The target was a protein adenylyltransferase, or possibly one domain of it, with this sequence: MDTVTREAGGECARIIGILRRNKAYLEETYHVGSIGIFGSCRRGEEHEGSDVDILVEFSEVPGIFGFLRLERHLSEILGRSVDLVEKSALKPRIGHRILKEVIYI

The starting design was a 72-residue minibinder with three helices: SAAQRAAFYATPQYKLPKYIYYILKILGVPTFEEAMKELRKELDENGIHISDEEYKRLTKQGRKALKAYIAD

Computed backbone of the complex, before any changes:
Amino acid sequence: MDTVTREAGGECARIIGILRRNKAYLEETYHVGSIGIFGSCRRGEEHEGSDVDILVEFSEVPGIFGFLRLERHLSEILGRSVDLVEKSALKPRIGHRILKEVIYI
Amino acid sequence: SAAQRAAFYATPQYKLPKYIYYILKILGVPTFEEAMKELRKELDENGIHISDEEYKRLTKQGRKALKAYIAD
Repeated sequence: MDTVTREAGGECARIIGILRRNKAYLEETYHVGSIGIFGSCRRGEEHEGSDVDILVEFSEVPGIFGFLRLERHLSEILGRSVDLVEKSALKPRIGHRILKEVIYI
Repeated sequence: SAAQRAAFYATPQYKLPKYIYYILKILGVPTFEEAMKELRKELDENGIHISDEEYKRLTKQGRKALKAYIAD
């Protein structure tokens, strides 16, 4: 049984499910190495209109358009506005907290 | 819709500093000015064409927003 489902709210569980079903596609098309959720959605605190915070690492680093296209694609498949962050671009002060709470898919 | 998505990218002010930071830190582009040129180039290659006036406005706005983004 997937422990991620027990820790997430209904909307977060829905988002995790969609990401799982699409993970192979994301890996092949967008060179995703790892992907996880954090922020208000992860903590069960989200509101209507909140961005879904998604953390990514790439197996091959894309140019800015590849990064933008992935963010847009994620928004489309989730039906939500997505705020995509690359792990190496995390700011030092808050990055520690994000890495402690992120749920990887 | 595609029109709504294109309009979203044509007005990137809400996400602009994140994209600039990605170009600087992840893609290793050395200066803010070169990062803005790279952003415009990639947008053009993908059909998002902004006028010189819009580019100047975004550059001025992006510099301020990036300073705030980094300071956060």

The site centered on a target helix bearing the hydrophobic residues Ile64, Phe65, Phe67 and Leu68 alongside the charged Arg69, Glu71 and Arg72. The loop from Val61 to Gly63 led into this helix. Nearby lay a strand carrying Asp83, Leu84 and Glu86, followed by a loop from Ser88 to Arg93.

The binder laid its first helix across this surface, met target Ile64 and Phe65 with its second, and reached target Lys91 with its C-terminal end. None of these binders was made or assayed, and every structure and binding effect is a prediction. Each round applied a substitution to the current lead, initially the starting design, and was judged against it.

The first round, Tyr69Ser, scored below the starting design and was dropped. In the binder's third helix, Tyr69 had formed a hydrogen bond through its backbone to target Lys91, whereas serine only grazed that residue. Serine has the same backbone groups, so the larger side chain may have helped hold them in position.

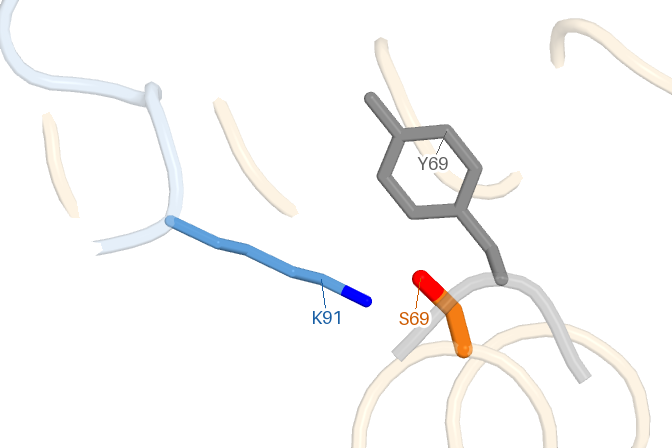
Tyr69Ser is shown beside target Lys91, with the old side chain in gray, the new one in orange and the target in blue. Throughout, dashed lines are the polar contacts of just the one model drawn; the text goes by what most predictions agree on, which may be fewer bonds.

Phe8Glu was predicted to strengthen binding and became the current lead. Phe8, early in the binder's first helix, had made no lasting contact with the target, while glutamate formed a salt bridge with target Arg72. The gain could have come from placing an acid near a basic residue, or simply from exchanging an aromatic ring that the interface did not use for a polar side chain.

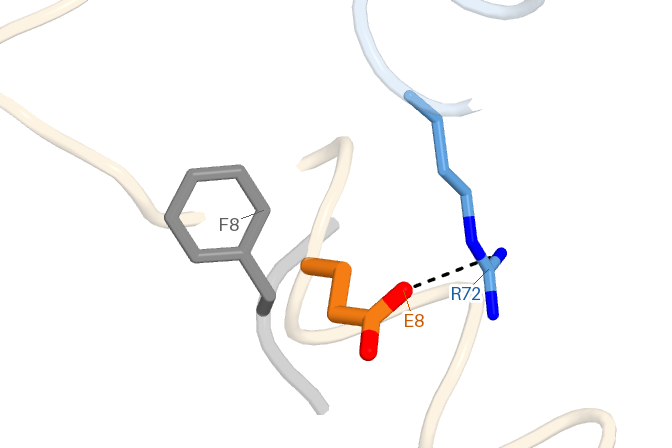
Phe8Glu is shown with target Arg72.

Lys25Val was predicted to be neutral, leaving the lead unchanged. Lys25, toward the other end of the binder's first helix, had rested against target Ala89, and the shorter valine just brushed Ser88 and Ala89. Neither the positive charge nor the full reach of lysine seemed necessary there.

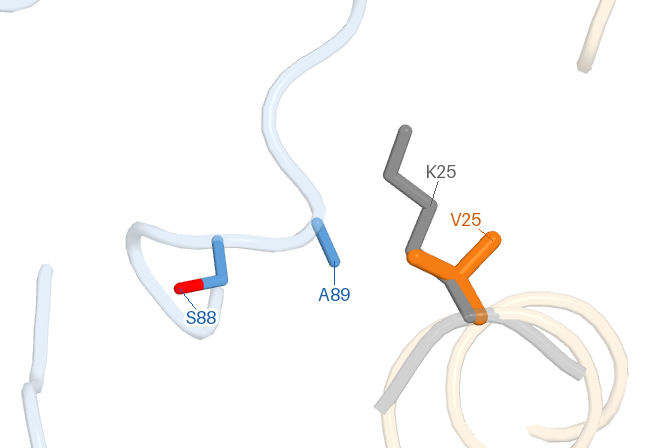
Lys25Val is shown with target Ser88 and Ala89.

Tyr9Phe scored about level with the current lead and was not adopted. The binder's first-helix tyrosine had leaned on target Leu68, while phenylalanine, which lacks only the hydroxyl, kept no consistent target contact. That particular contact apparently contributed little.

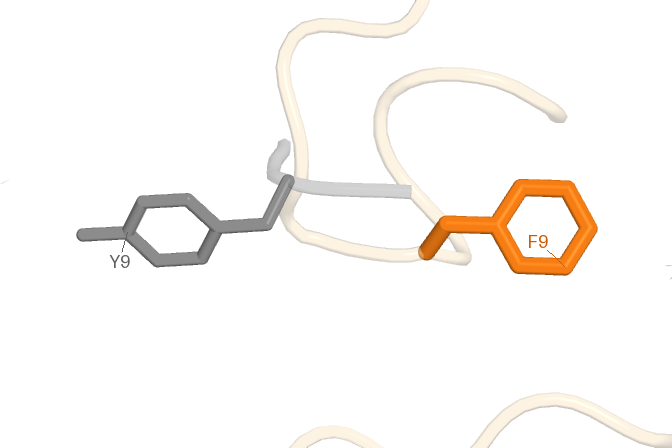
Tyr9Phe is shown with the old binder laid onto the new pose and no target residue near enough to draw.

Ile23Tyr was predicted to be strongly deleterious and was rejected. From the binder's first helix, Ile23 had packed against target Ile64, a pairing of branched hydrophobic side chains. With tyrosine, the binder could not be placed reliably on the target. The long ring and its polar tip probably did not fit the space, although the uncertain model could not establish a specific clash.

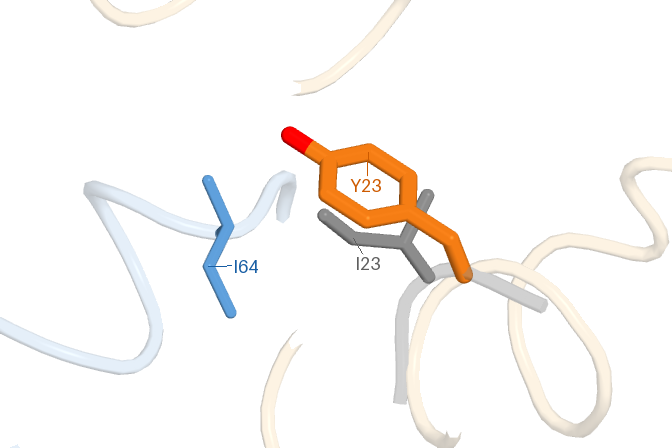
Ile23Tyr is shown with target Ile64.

Lys25Glu scored far below the current lead. The contact with target Ala89 disappeared, as did the salt bridge between binder Asp72 and target Lys91. Because valine had been tolerated, loss of the positive charge alone was an unlikely cause. The added negative charge may instead have disturbed how the binder met this loop, which follows the target's acidic Glu86.

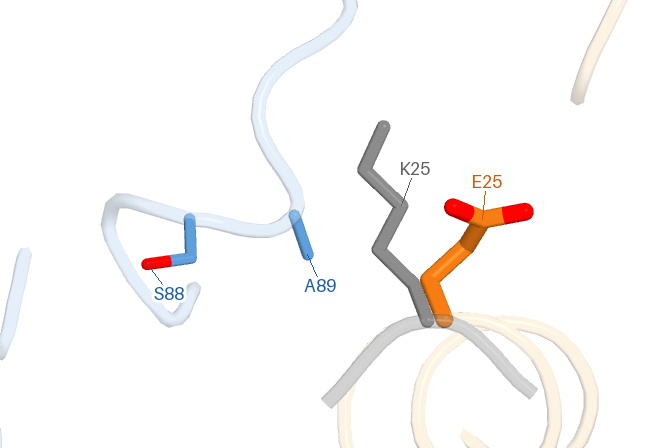
Lys25Glu is shown with target Ser88 and Ala89.

Glu34Ser was predicted to weaken binding sharply and was set aside. Neither residue at this position in the binder's second helix made steady contact with the target. Farther along that helix, however, Leu39 lost its packing against target Ile64, and Glu42 lost both its contact with target Gly63 and its hydrogen bond to the Ile64 backbone. Serine favors helices less than glutamate does, so a loosened or shifted helix was a plausible indirect cause.

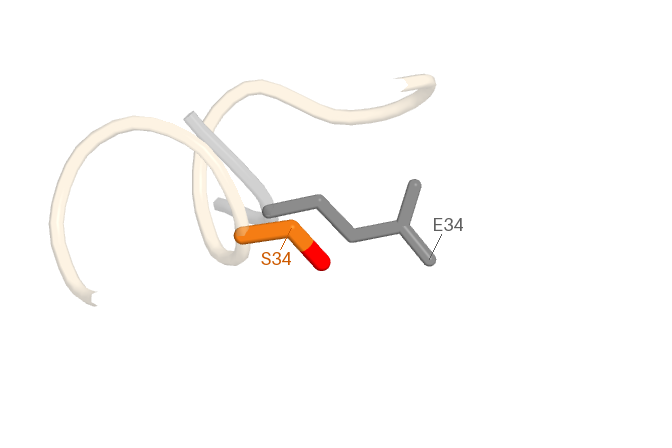
Glu34Ser is shown with no target residue close enough to draw.

Tyr19Val scored below the current lead and was discarded. Tyr19, in the binder's first helix, had spanned target Ile64, Phe67 and Leu68 and formed a hydrogen bond with Glu71. Valine kept the contacts with Ile64 and Leu68 but had neither the reach for Phe67 nor a hydroxyl for Glu71. Elsewhere, binder Lys25 and Leu39 lost their packing, and binder Glu42 exchanged a hydrogen bond to the target Phe65 backbone for packing against that residue. A small hydrophobic side chain appeared to do only part of the tyrosine's job.

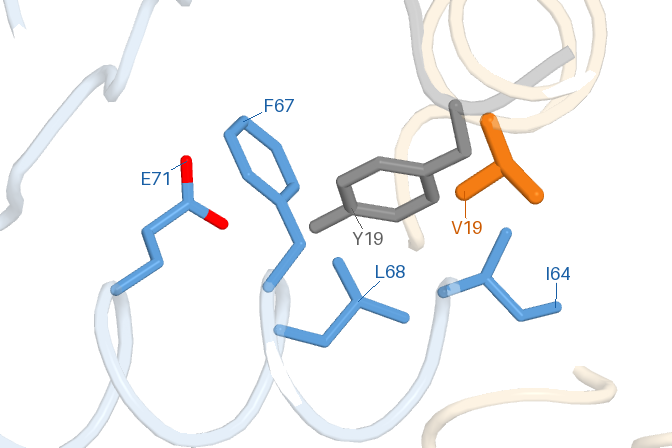
Tyr19Val is shown with target Ile64, Phe67, Leu68 and Glu71.

Glu8His was predicted to leave binding about the same, so glutamate stayed. Histidine gave up the salt bridge with target Arg72 without finding another steady partner, and binder Lys25 slipped off target Ala89. This put the earlier Phe8Glu gain in a different light. If the salt bridge could go at so little cost, replacing phenylalanine with something more polar may have mattered more than the charge pair.

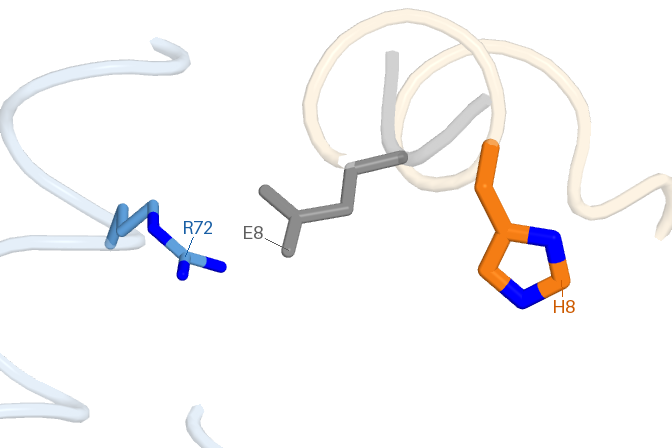
Glu8His is shown with target Arg72.

Tyr21Leu scored far below the current lead and was not kept. The tyrosine, in the binder's first helix, had lain against target Ala89. Leucine made no persistent contact, and binder Lys25 also lost touch with Ala89. A broad aromatic ring probably supported this edge of the interface in a way that the shorter, branched leucine could not.

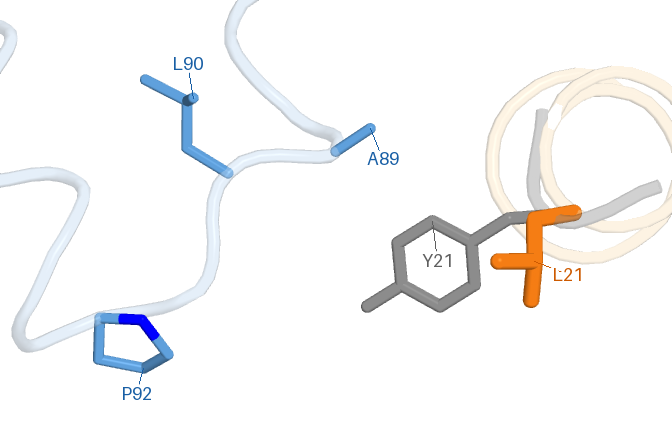
Tyr21Leu is shown with target Ala89, Leu90 and Pro92.

Tyr69Phe was predicted to be deleterious, and tyrosine was retained. In the current lead, binder Tyr69 packed against target Lys91. Phenylalanine preserved that packing and added a backbone hydrogen bond to the same residue, so the local contacts did not explain the decline. Elsewhere, binder Lys25 parted from target Ala89 and binder Ile26 from target Glu86. Together with the serine result, this suggested that both the ring and its hydroxyl helped to seat the binder.

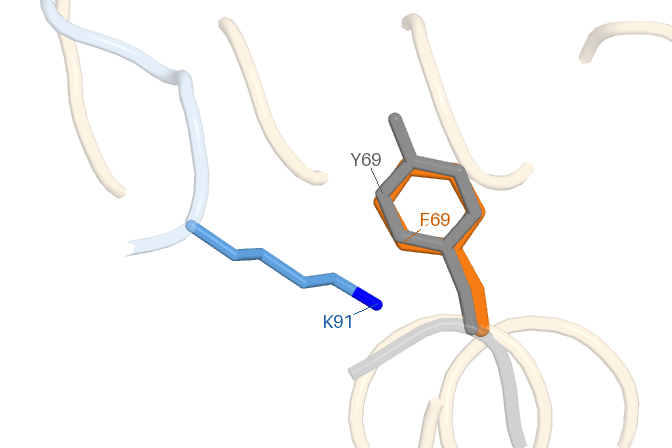
Tyr69Phe is shown with target Lys91.

Lys25Met scored below the current lead and was passed over. Although methionine resembles lysine in length and flexibility, it did not hold the contact with target Ala89. As with glutamate, the salt bridge from binder Asp72 to target Lys91 also disappeared. Both unfavorable replacements thus loosened contact with this target loop, whereas the tolerated valine had stayed lightly in touch with it.

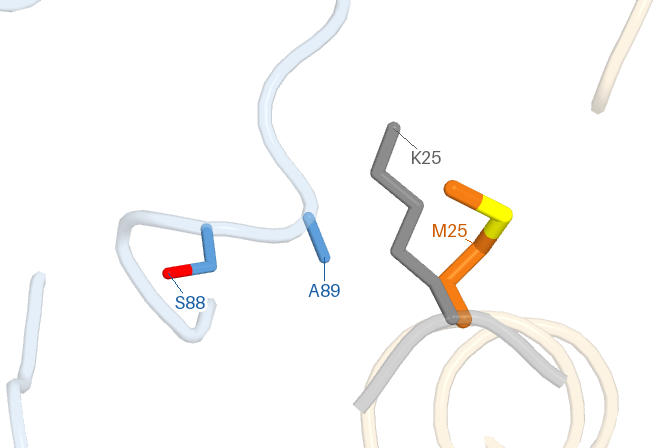
Lys25Met is shown with target Ser88 and Ala89.

Leu27Ala was predicted to weaken binding greatly and was rejected. Leu27, near the end of the binder's first helix, had covered target Gly63, and the alanine variant yielded no dependable bound arrangement. Glycine has no side chain, so close packing against it depends on bulk supplied by its partner. Alanine was probably too small to fill that space, and it may also have weakened the binder's own core.

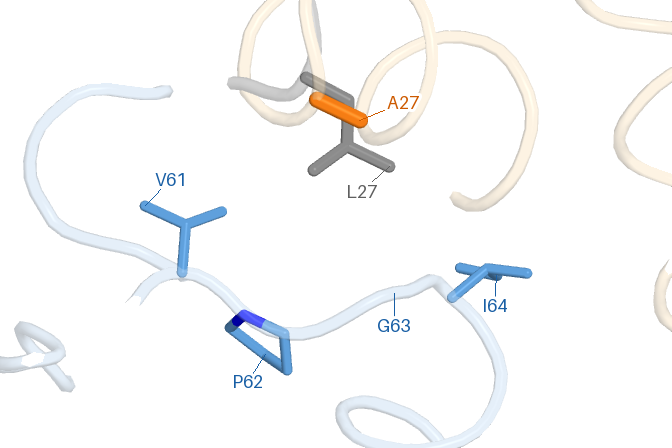
Leu27Ala is shown with target Val61, Pro62, Gly63 and Ile64.

Lys18Leu scored far below the current lead and went no further. From the binder's first helix, Lys18 had formed salt bridges with target Glu71 and Asp83 and a hydrogen bond to the Leu84 backbone, engaging the target's helix and strand together. With leucine, the position of the binder became uncertain. Carboxylates and a backbone carbonyl make a natural setting for an ammonium group, and a hydrocarbon side chain would probably have left them unsatisfied.

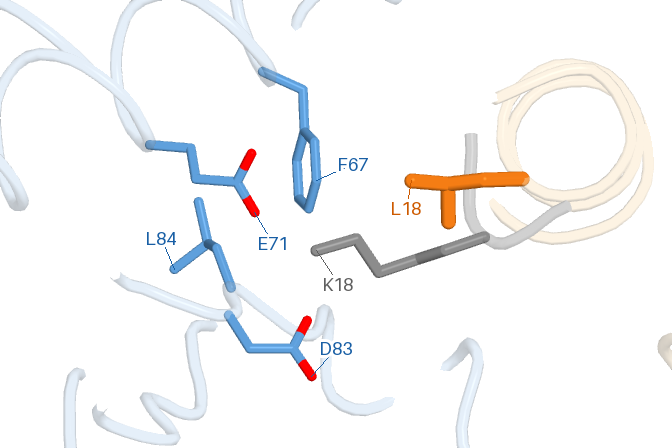
Lys18Leu is shown with target Phe67, Glu71, Asp83 and Leu84.

Ile26Val was predicted to be beneficial and joined Phe8Glu in the current lead. Ile26, late in the binder's first helix, had contacted target Val61, Glu86, Ser88 and Ala89. Valine, shorter by one carbon, kept only Val61 and Glu86. Meanwhile, binder Glu42 gained packing against target Phe65, and binder Ile70 against target Pro92. The smaller side chain may have let the rest of the binder settle more favorably, even as its own footprint shrank.

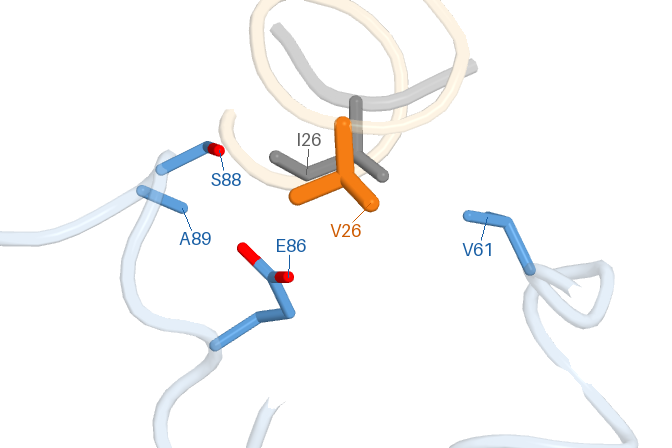
Ile26Val is shown with target Val61, Glu86, Ser88 and Ala89.

Pro12Val scored far above the current lead and was carried forward with the two earlier substitutions. Pro12 had sat within the binder's first helix without a steady target contact, and valine itself only skimmed target Phe65 and Leu68. Around it, binder Glu8 gained packing against target Phe65, and binder Thr11 against target Leu68. Farther away, binder Tyr69 gained a backbone hydrogen bond to target Lys91, while binder Glu42 lost its bond to the target Phe65 backbone and binder Ile70 left target Pro92. Proline lacks the amide hydrogen needed for helical hydrogen bonding, so removing it may have let this stretch form a more regular helix against the target.

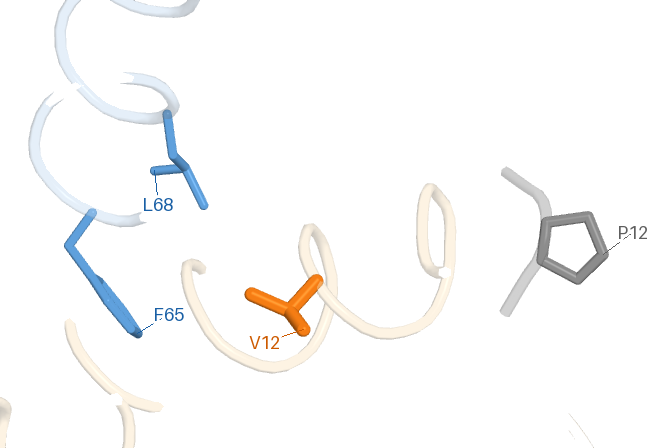
Pro12Val is shown with target Phe65 and Leu68, with the old binder laid onto the new pose.

Tyr22Trp was predicted to be strongly deleterious, and the lead stood. Tyr22, in the binder's first helix, had formed a hydrogen bond to the backbone of target Pro62 while lying against Phe67 and Glu86. Tryptophan kept that packing and spread onto target Phe58, Pro62 and Ile64, but lost the hydrogen bond. The wider contact apparently could not make up for the missing hydroxyl or for the difficulty of fitting a larger ring.

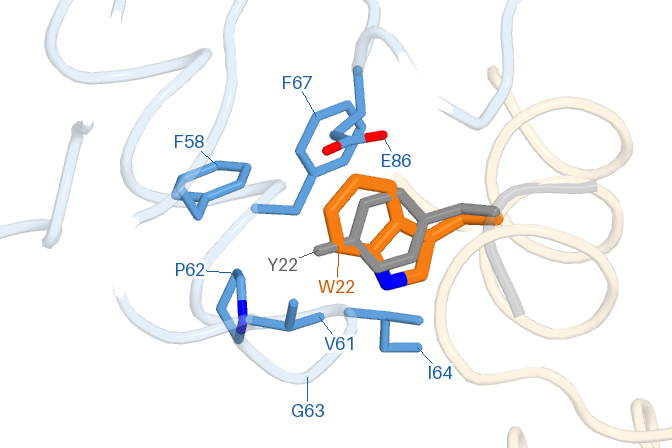
Tyr22Trp is shown with target Phe58, Val61, Pro62, Gly63, Ile64, Phe67 and Glu86.

Asp72Gln scored on a par with the current lead and was not taken up. By this stage the binder's terminal aspartate formed a backbone hydrogen bond to target Arg93, in place of its earlier salt bridge with Lys91. Glutamine formed a hydrogen bond with Lys91 instead. The end of the chain seemed able to trade one polar contact for another without needing an acidic side chain.

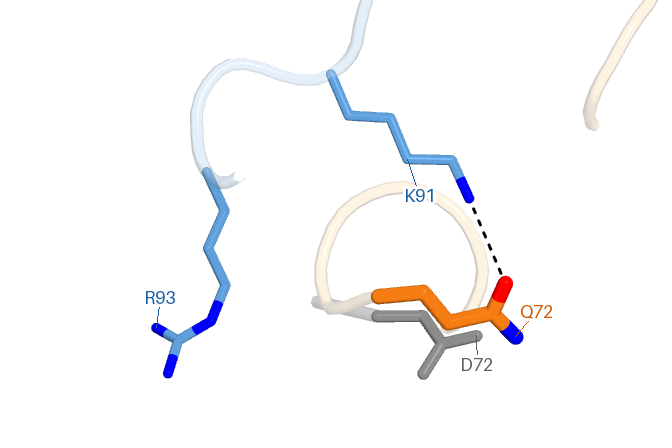
Asp72Gln is shown with target Lys91 and Arg93.

Lys25Asn was predicted to be neutral, so lysine remained. Where lysine had rested on target Ala89, asparagine made only glancing contact with Ser88 and Ala89, much as valine had. Binder Val26 gained packing against target Ser88, and binder Asp72 lost its backbone hydrogen bond to target Arg93. These small shifts may have offset each other.

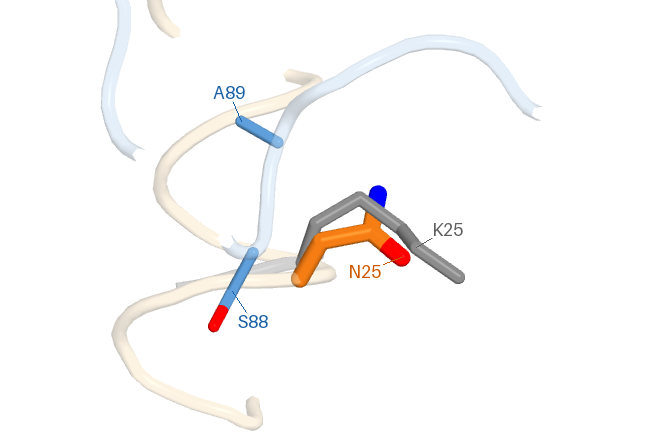
Lys25Asn is shown with target Ser88 and Ala89.

The best design overall carried Phe8Glu/Pro12Val/Ile26Val. It scored far above the starting design, and its interface was predicted with confidence. Its sequence was: SAAQRAAEYATVQYKLPKYIYYILKVLGVPTFEEAMKELRKELDENGIHISDEEYKRLTKQGRKALKAYIAD

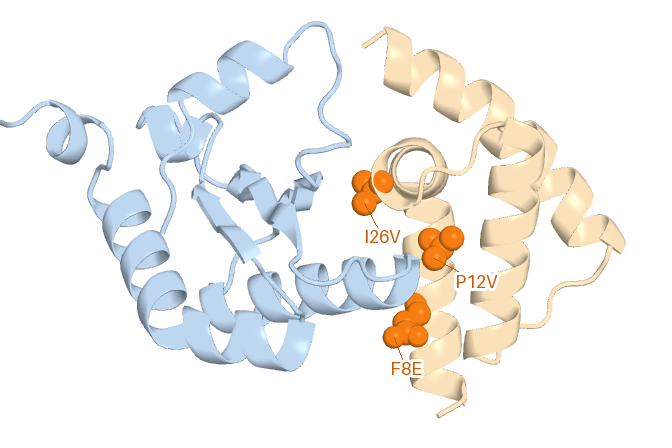
The whole final complex is shown with the target in pale blue, the binder in pale orange and the side chains that differ from the start as orange spheres.

Against this target, the predictions favored a binder whose first helix carried most of the interface. That helix did best with lysine at position 18 to meet target Glu71, Asp83 and the Leu84 backbone. Tyrosine was preferred at 19 to span target Ile64, Phe67 and Leu68, at 21 to cover Ala89, and at 22 to bond to the Pro62 backbone. The aliphatic positions were sensitive to size, favoring isoleucine at 23 against target Ile64, valine at 26 near Glu86, and leucine over alanine at 27. Earlier in the helix, the predictions preferred valine to proline at 12, and a polar residue, glutamate or histidine, at 8.

The favored design also used binder Leu39, Glu42, Leu43, Asn46 and Ile48 to surround target Ile64 and Phe65, although these positions were never varied. It retained binder Tyr69 beside target Lys91, as well as Glu34, which appeared to matter without touching the target. Binder positions 9 and 72 tolerated the substitutions tried, and 25 accepted valine or asparagine but not glutamate or methionine. Above all, the predictions argued against larger side chains at 22 and 23, smaller ones at 19, 21 and 27, a hydrocarbon at 18, and residues likely to unsettle the helices that held these contacts in place.